# Sequence changes at the interface of a minibinder and a PemK/MazF family toxin

The target was a bacterial toxin of the type II toxin-antitoxin PemK/MazF family, whose members typically cut RNA. The binder was a 66-residue helical minibinder.

Target sequence: MIDLPFEAICKKGAVLLWKDYRFFDGEEKDKFIVILSKDNSLDPVLLILTTSQIDNYKRIQRLYLETFTIKKDEYNWFNKDTLLDFSKIAEHKKEELSAAFNAGKLKYCGGLKNNHLKEIDDIVYKSQIIEEYKIERIV

Starting binder sequence: SSFYEGLPEEELQRRFRAAWNSLSPAQQKRVTQRVLQRLEEGELHPDPRELAIHMLEAIAEEKAAA

This is the structural model for those sequences.
């Protein structure tokens, strides 16, 4: 694993592995995240926690969600089909991300391909559920 | 291809750490901004290896300009 400076990896389209991400219910999991915000000088950072729980997720929530699915094998770090749910754009302070990075809990995987970023931008730009101030930070 | 593209990952990591740590904080900031601007202008989305190589090349440019 090549150890890169945080400022070079915290950019739009970056895929990071967040080890031992803690959910509100106290559960901890390793989660792939995608950085969405286009201006890395601004705080908080806008990002999505991805999920591989696609079948149950779609069945329960598909009528009300704006989502994008990346098929397995399109990247060497996703081993399963992976879903981005744009109804759940998270906000994290750079200080929190930097601390996770310095603790070795945030690993840079790579950047999303242009065709996927274009799909994401289109979804965000057309969204009826994302707050306008977040849209302006992403597209 | 560049010299860095043929290196084993462990050697590339060693060279990156040495080069990065040889820079002052101001140089580190300039190198990072230069790389990020190039990635944006070129619409490039590097993996960790490719990003390290971009950084190493920018570090070499920074030192040559000094």
């Amino acid at each position: 694993m090549i150890d890169l400076p945080f400022e070079a990896i915290c950019k739009k389209g970056a895929v990071l592995l967040w080890k031992d991400y803690r959910f509100f219910d106290g559960e901890e999991k390793d989660k792939f995240i995608v950085i969405l915000s286009k201006d890395n000088s601004l705080d908080p950072v806008l990002l999505i926690l991805t999920t591989s729980q696609i079948d149950n997720y779609k069945r329960i929530q598909r009528l009300y969600l704006e989502t994008f699915t990346i098929k397995k094998d399109e990247y060497n770090w996703f081993n399963k089909d992976t879903l981005l749910d744009f109804s759940k754009i998270a906000e994290h302070k750079k200080e929190e991300l930097s601390a996770a990075f310095n603790a070795g809990k945030l690993k840079y995987c790579g950047g999303l391909k242009n065709n996927h970023l274009k799909e994401i931008d289109d979804i965000v730009y057309k969204s009826q559920i994302i707050e306008e101030y977040k849209i302006e930070r992403i597209v | 291809s560049s010299f860095y593209e043929g290196l084993p990952e462990e050697e590339l990591q060693r060279r990156f750490r040495a080069a990065w740590n040889s820079l002052s904080p101001a140089q580190q900031k300039r190198v990072t901004q230069r790389v990020l601007q190039r990635l944006e202008e070129g619409e490039l989305h590097p993996d960790p290896r490719e990003l390290a190589i971009h950084m190493l090349e920018a570090i070499a440019e920074e030192k040559a300009a000094a």

All structures and binding effects described here were computed, and none was measured.

## The site

The binder faced two neighbouring parts of the target. One was the N-terminal segment, M1 to P5, with the helix residues E7 and A8 and the nearby K11. The other was the strand Y108 to G111, which ran on through L112 and K113 to N114.

Binder helix 2 lay along the N-terminal segment: E9 hydrogen-bonded to the backbone of M1, L12 and Q13 packed on I2, and F16 and W20 reached P5. In helix 3, T32 and L36 covered E7, A8 and K11. The loop from E43 to P46 followed the strand and N114, and helix 4 placed P48, L51 and M55 over Y108, C109, L4, P5 and A8.

At each step, mutations were made in the best design so far, the parent.

## Helix 3 and the loop that follows it

The first step combined T32Y and L36Q. In this variant, the interaction with the target was predicted to be greatly weakened, and the parent was kept. T32 had packed on E7 and A8, and L36 on A8 and K11. The model settled on no reliable placement for the variant, so its new contacts could not be read. A bulky tyrosine and a polar glutamine may both have suited this surface poorly, but the step did not separate them.

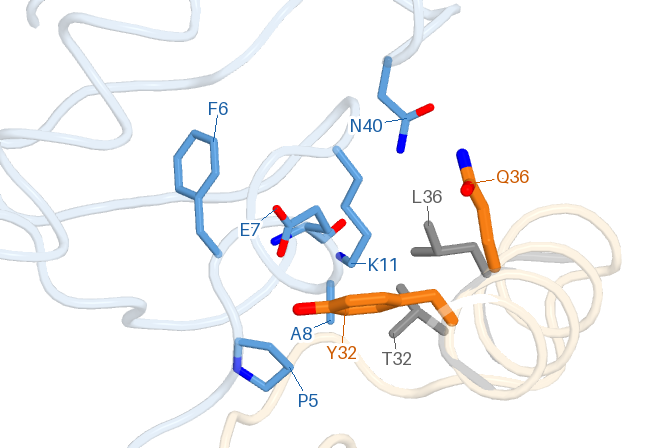
T32Y and L36Q laid onto the earlier design's pose, with target residues P5, F6, E7, A8, K11 and N40; the old side chains are gray, the new ones orange and the target's residues blue. These views use one predicted model apiece and draw its polar contacts as dashes; a bond that most other predictions lack is treated as absent in the text.

The next step was D47Y, in the loop. Once it was introduced, the predicted interaction between binder and target weakened, and the parent stayed. D47 had only grazed Y108, C109 and G110, whereas Y47 turned to N76 and W77. H45 gained a hydrogen bond to K11 but no longer packed on K113 and N114, and L36 no longer packed on A8. The large aromatic ring probably disturbed neighbours that had been well placed.

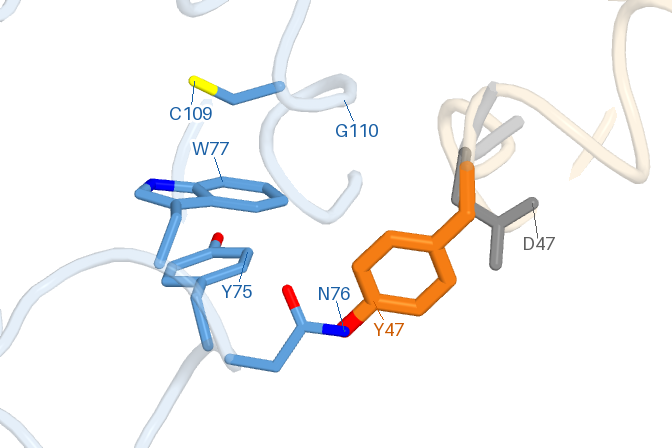
D47Y, with target residues Y75, N76, W77, C109 and G110.

The following step was E43G, at the start of the same loop. For binding to the target, the mutation was predicted to be beneficial, and the variant became the parent. The backbone of residue 43 hydrogen-bonded to N114 both before and after, so the contacts did not explain the gain. They showed only that the glutamate side chain was not needed for this bond.

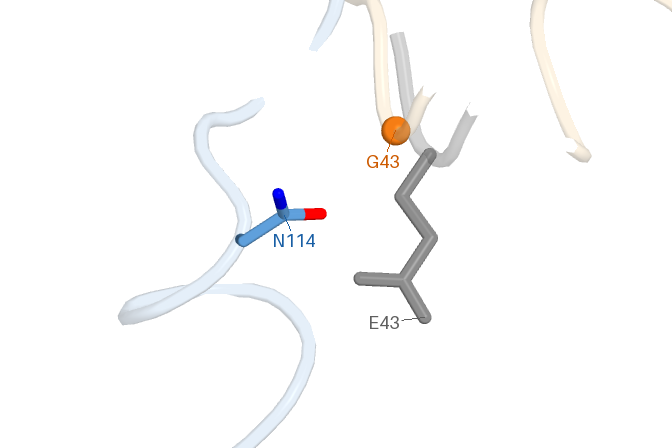
E43G, with target residue N114.

D47N was modelled next, and it appeared to leave predicted binding essentially unaffected, so the parent was retained. N47 grazed Y108, C109 and G110 just as D47 had. The charge of the aspartate therefore seemed to matter little at this spot.

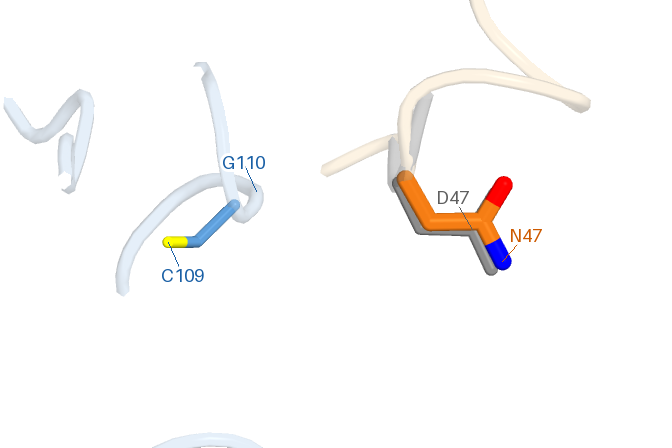
D47N, with target residues C109 and G110.

P46M came next, one residue earlier in the loop. It was expected to weaken binding severely, and it was not carried forward. The backbone of P46 had hydrogen-bonded to Y108, but no dependable pose was found for the methionine variant. Proline is more rigid than methionine, and losing that rigidity may have unsettled the loop.

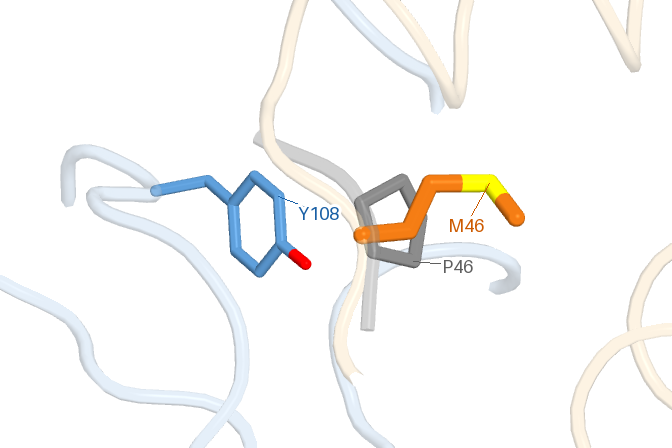
P46M, with target residue Y108.

A26G moved to the far part of helix 3. It likely left complex formation about as it was, according to the prediction, and the parent stayed. Neither A26 nor G26 had a steady contact with the target, which fits the small effect.

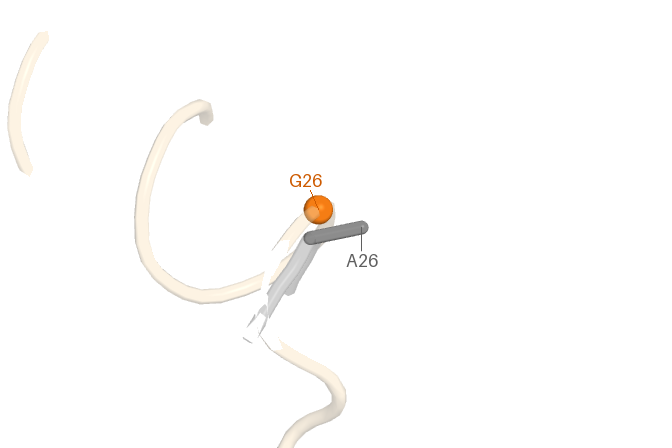
A26G, with no target residue close enough to be drawn.

The next step returned to the loop with H45N and D47N together. In this variant, the interaction with the target was predicted to be strengthened, and it became the parent. H45 had packed on G111, L112, K113 and N114, with hydrogen bonds to N114 and the backbone of L112. N45 kept the packing on G111 and L112 and the bond to N114, while the backbone of P46 gained a bond to the backbone of G111. D47N alone had changed little in the same parent, so H45N was the likelier source of the gain. A smaller polar side chain may have fitted this edge better.

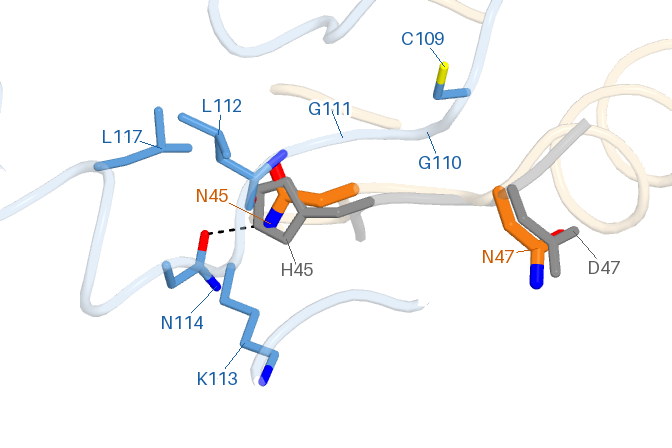
H45N and D47N, with target residues C109, G110, G111, L112, K113, N114 and L117.

## Helix 2 and the target's N-terminal segment

Q13N followed, in helix 2. Once it was introduced, the predicted interaction between binder and target strengthened, and the variant became the parent. Q13 had packed only on I2. N13 packed on I2 and D3 and hydrogen-bonded to both the side chain and the backbone of D3, and F16 also came to pack on D3. Some contacts were lost elsewhere, including the bond between P46 and G111. The shorter amide probably suited the polar D3 better.

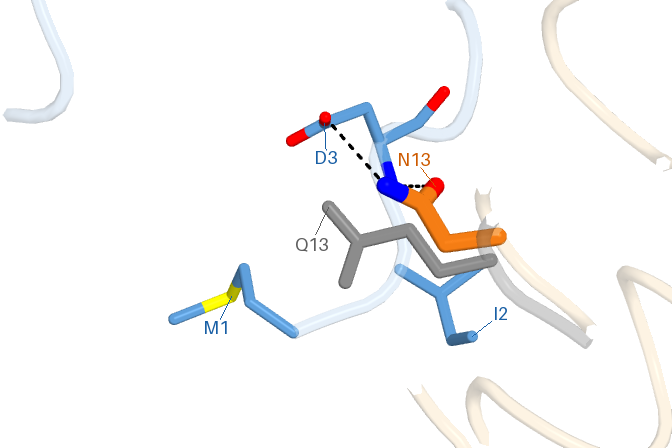
Q13N, with target residues M1, I2 and D3.

The next step paired F16H with L44Q. For binding to the target, the pair was predicted to be harmful, and the parent was kept. F16 had packed on D3, L4 and P5. H16 packed only on L4, although it hydrogen-bonded to the backbone of D3, and R17 formed a salt bridge with D3. L44 had merely brushed K11, and Q44 had no steady contact. Histidine's greater polarity may have cost nonpolar packing near P5, though L44Q was not tested apart.

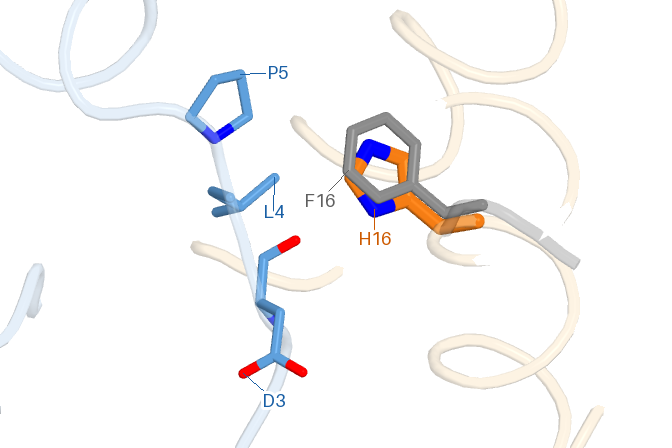
F16H, with target residues D3, L4 and P5.

## Helix 2, the loop and the start of helix 4

N13W and P48W were modelled together, and they appeared to impair predicted binding severely, so the parent stayed. N13 had bonded to D3, and P48, at the start of helix 4, had packed on Y108 and C109. The variant gave no pose firm enough to interpret. Tryptophan is much larger than either residue and may not have fitted, but the two mutations could not be told apart.

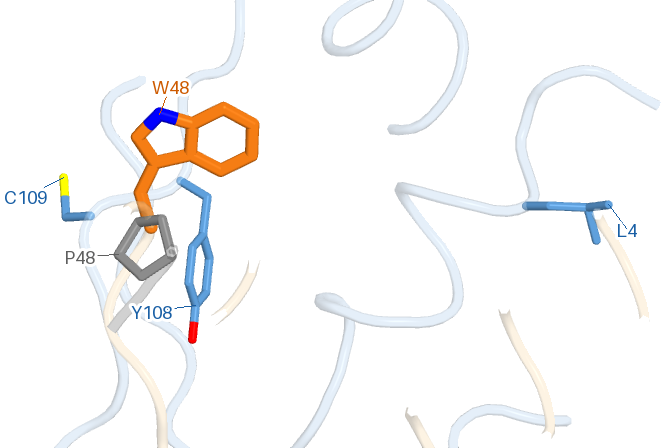
P48W, with target residues L4, Y108 and C109.

The next step joined E9M and N45F. The pair was expected to weaken binding strongly, and it was set aside. E9 had hydrogen-bonded to the backbone of M1, and N45 to N114 and the backbone of L112. Again, the model offered no trustworthy arrangement. Neither new side chain could readily replace those hydrogen bonds, which may account for the drop without showing which mutation mattered more.

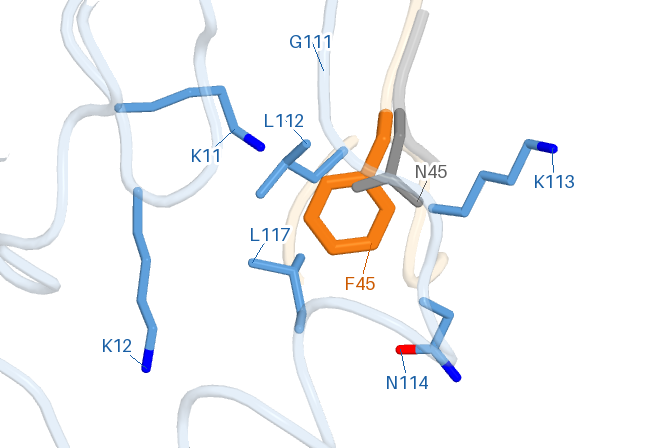
N45F, with target residues K11, K12, G111, L112, K113, N114 and L117.

P48S was then tried alone. It likely disfavoured complex formation, with a large predicted loss, and the parent was retained. P48 had packed on Y108 and C109, and no confident placement emerged for S48. Serine is smaller and more polar than proline, so it was probably a poorer match for that packing.

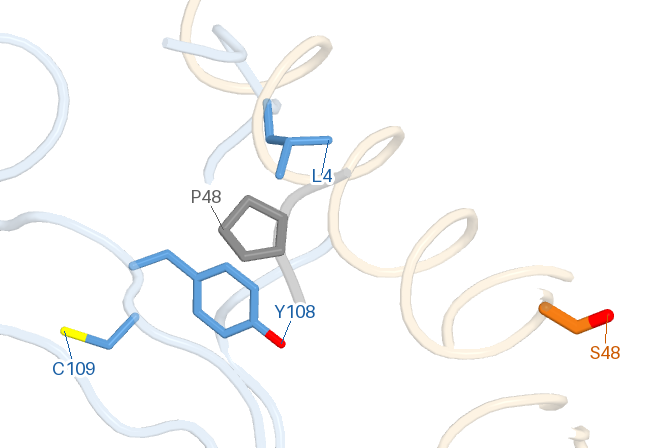
P48S laid onto the earlier design's pose, with target residues L4, Y108 and C109.

## The loop and helix 4

The next step combined Q33H, in helix 3, with P46E. In this variant, the interaction with the target was predicted to be greatly weakened, and the parent was kept. Q33 had only skimmed N40, and H33 had no steady contact. At position 46, the backbone bond to Y108 gave way to one with the backbone of G111, and N45 lost its bond to N114. Glutamate lacks proline's rigidity, which may have let the loop shift, although Q33H could also have contributed.

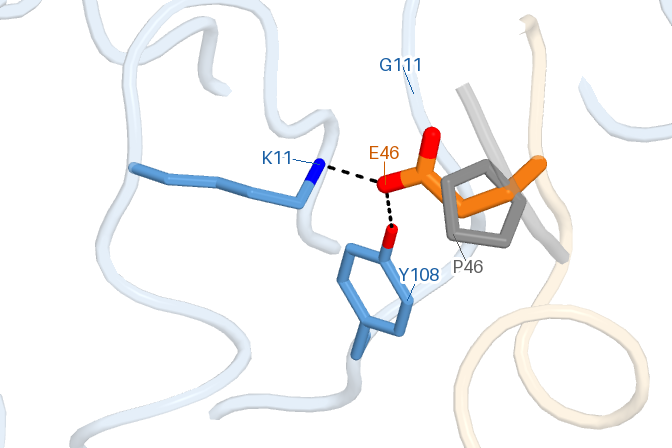
P46E, with target residues K11, Y108 and G111.

L51I and A52Q followed, both in helix 4. Once they were introduced, the predicted interaction between binder and target weakened greatly, and the parent stayed. L51 had packed on L4 and A8, whereas I51 packed on L4 and Y108. A52 had lightly touched I2 and L4, while Q52 packed on both and hydrogen-bonded to the backbone of D3. Since contacts were gained as well as lost, they did not explain so large a drop, and the two mutations were not separated.

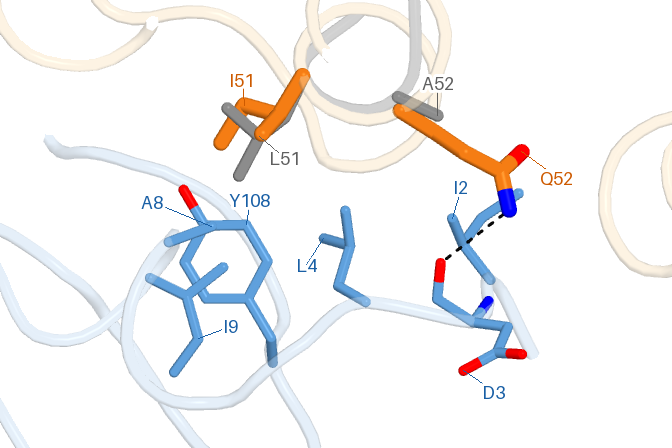
L51I and A52Q, with target residues I2, D3, L4, A8, I9 and Y108.

The next step paired E9R with P48A. For binding to the target, the pair was predicted to be very harmful, and it was not carried forward. R9 still packed on M1 and I2 but lost the hydrogen bond to the backbone of M1. A48 only grazed I2, L4 and Y108, where P48 had packed on Y108 and C109. Alanine's smaller size may explain the weaker packing, but the share of each mutation remained unknown.

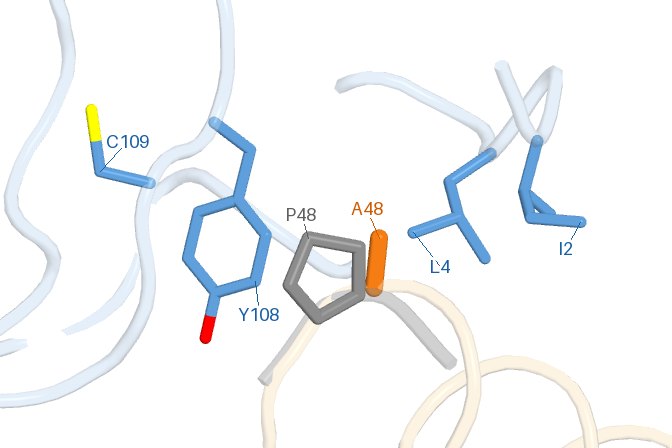
P48A, with target residues I2, L4, Y108 and C109.

## Helix 3 and its C-terminal end

The last step joined T32I and G42K. The pair was modelled, and it appeared to enhance predicted binding to the target, so the variant became the parent. T32 had packed on E7 and A8, and I32 kept both contacts and added P5. Neither G42 nor K42 had a steady contact. The larger nonpolar side chain probably suited P5 and A8, though a contribution from G42K could not be excluded.

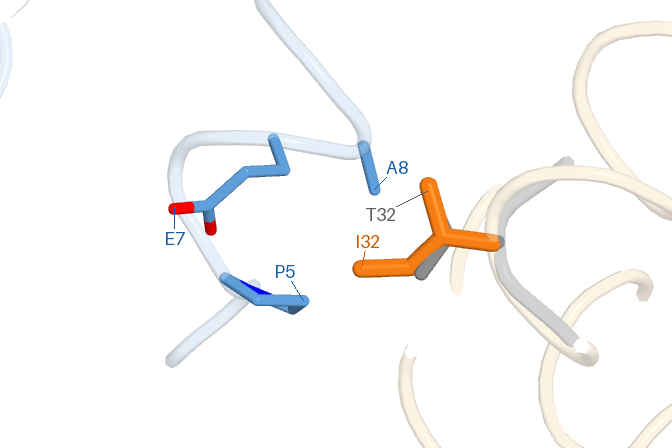
T32I, with target residues P5, E7 and A8.

## The resulting design

This last variant was the best design overall. It carried Q13N, T32I, G42K, E43G, H45N and D47N, and its predicted binding was far better than that of the starting binder.

Final binder sequence: SSFYEGLPEEELNRRFRAAWNSLSPAQQKRVIQRVLQRLEEKGLNPNPRELAIHMLEAIAEEKAAA

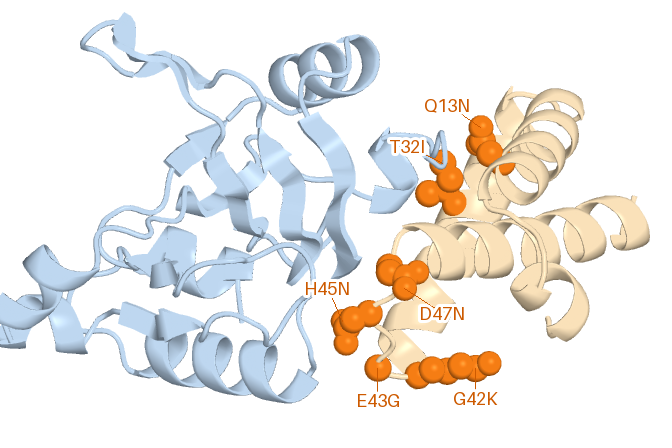
The whole final complex, with the target pale blue, the binder pale orange and the side chains that differ from the start as orange spheres.

## What this target wants from a binder

Along the target's N-terminal segment, the predictions favoured a short amide at position 13, where N13 reached D3 and tryptophan fared badly in a pair. They also favoured keeping E9, which bonded to the backbone of M1, and the aromatic F16 against L4 and P5. The evidence for E9 and F16 came only from paired mutations.

Over P5, E7 and A8, position 32 seemed to want a medium-sized nonpolar side chain. Isoleucine did well and tyrosine poorly, each alongside another mutation. L36 and L51 were best left as leucines, with the same reservation.

Along the strand and N114, proline was the clearest need. P46M and P48S each caused a large predicted loss alone, and every other replacement at these positions also fared badly in pairs. Position 45 favoured a compact polar side chain that could bond to N114, and asparagine appeared better than histidine or phenylalanine. Position 47 accepted aspartate or asparagine but not the bulky tyrosine, and glycine was favoured at position 43 for reasons the contacts did not reveal.

Overall, the predictions favoured small, well-matched changes: polar groups where D3, N114 and exposed backbone could be bonded, and nonpolar ones over P5 and A8. They advised against bulky aromatics at positions 13, 45, 47 and 48, and against replacing either loop proline.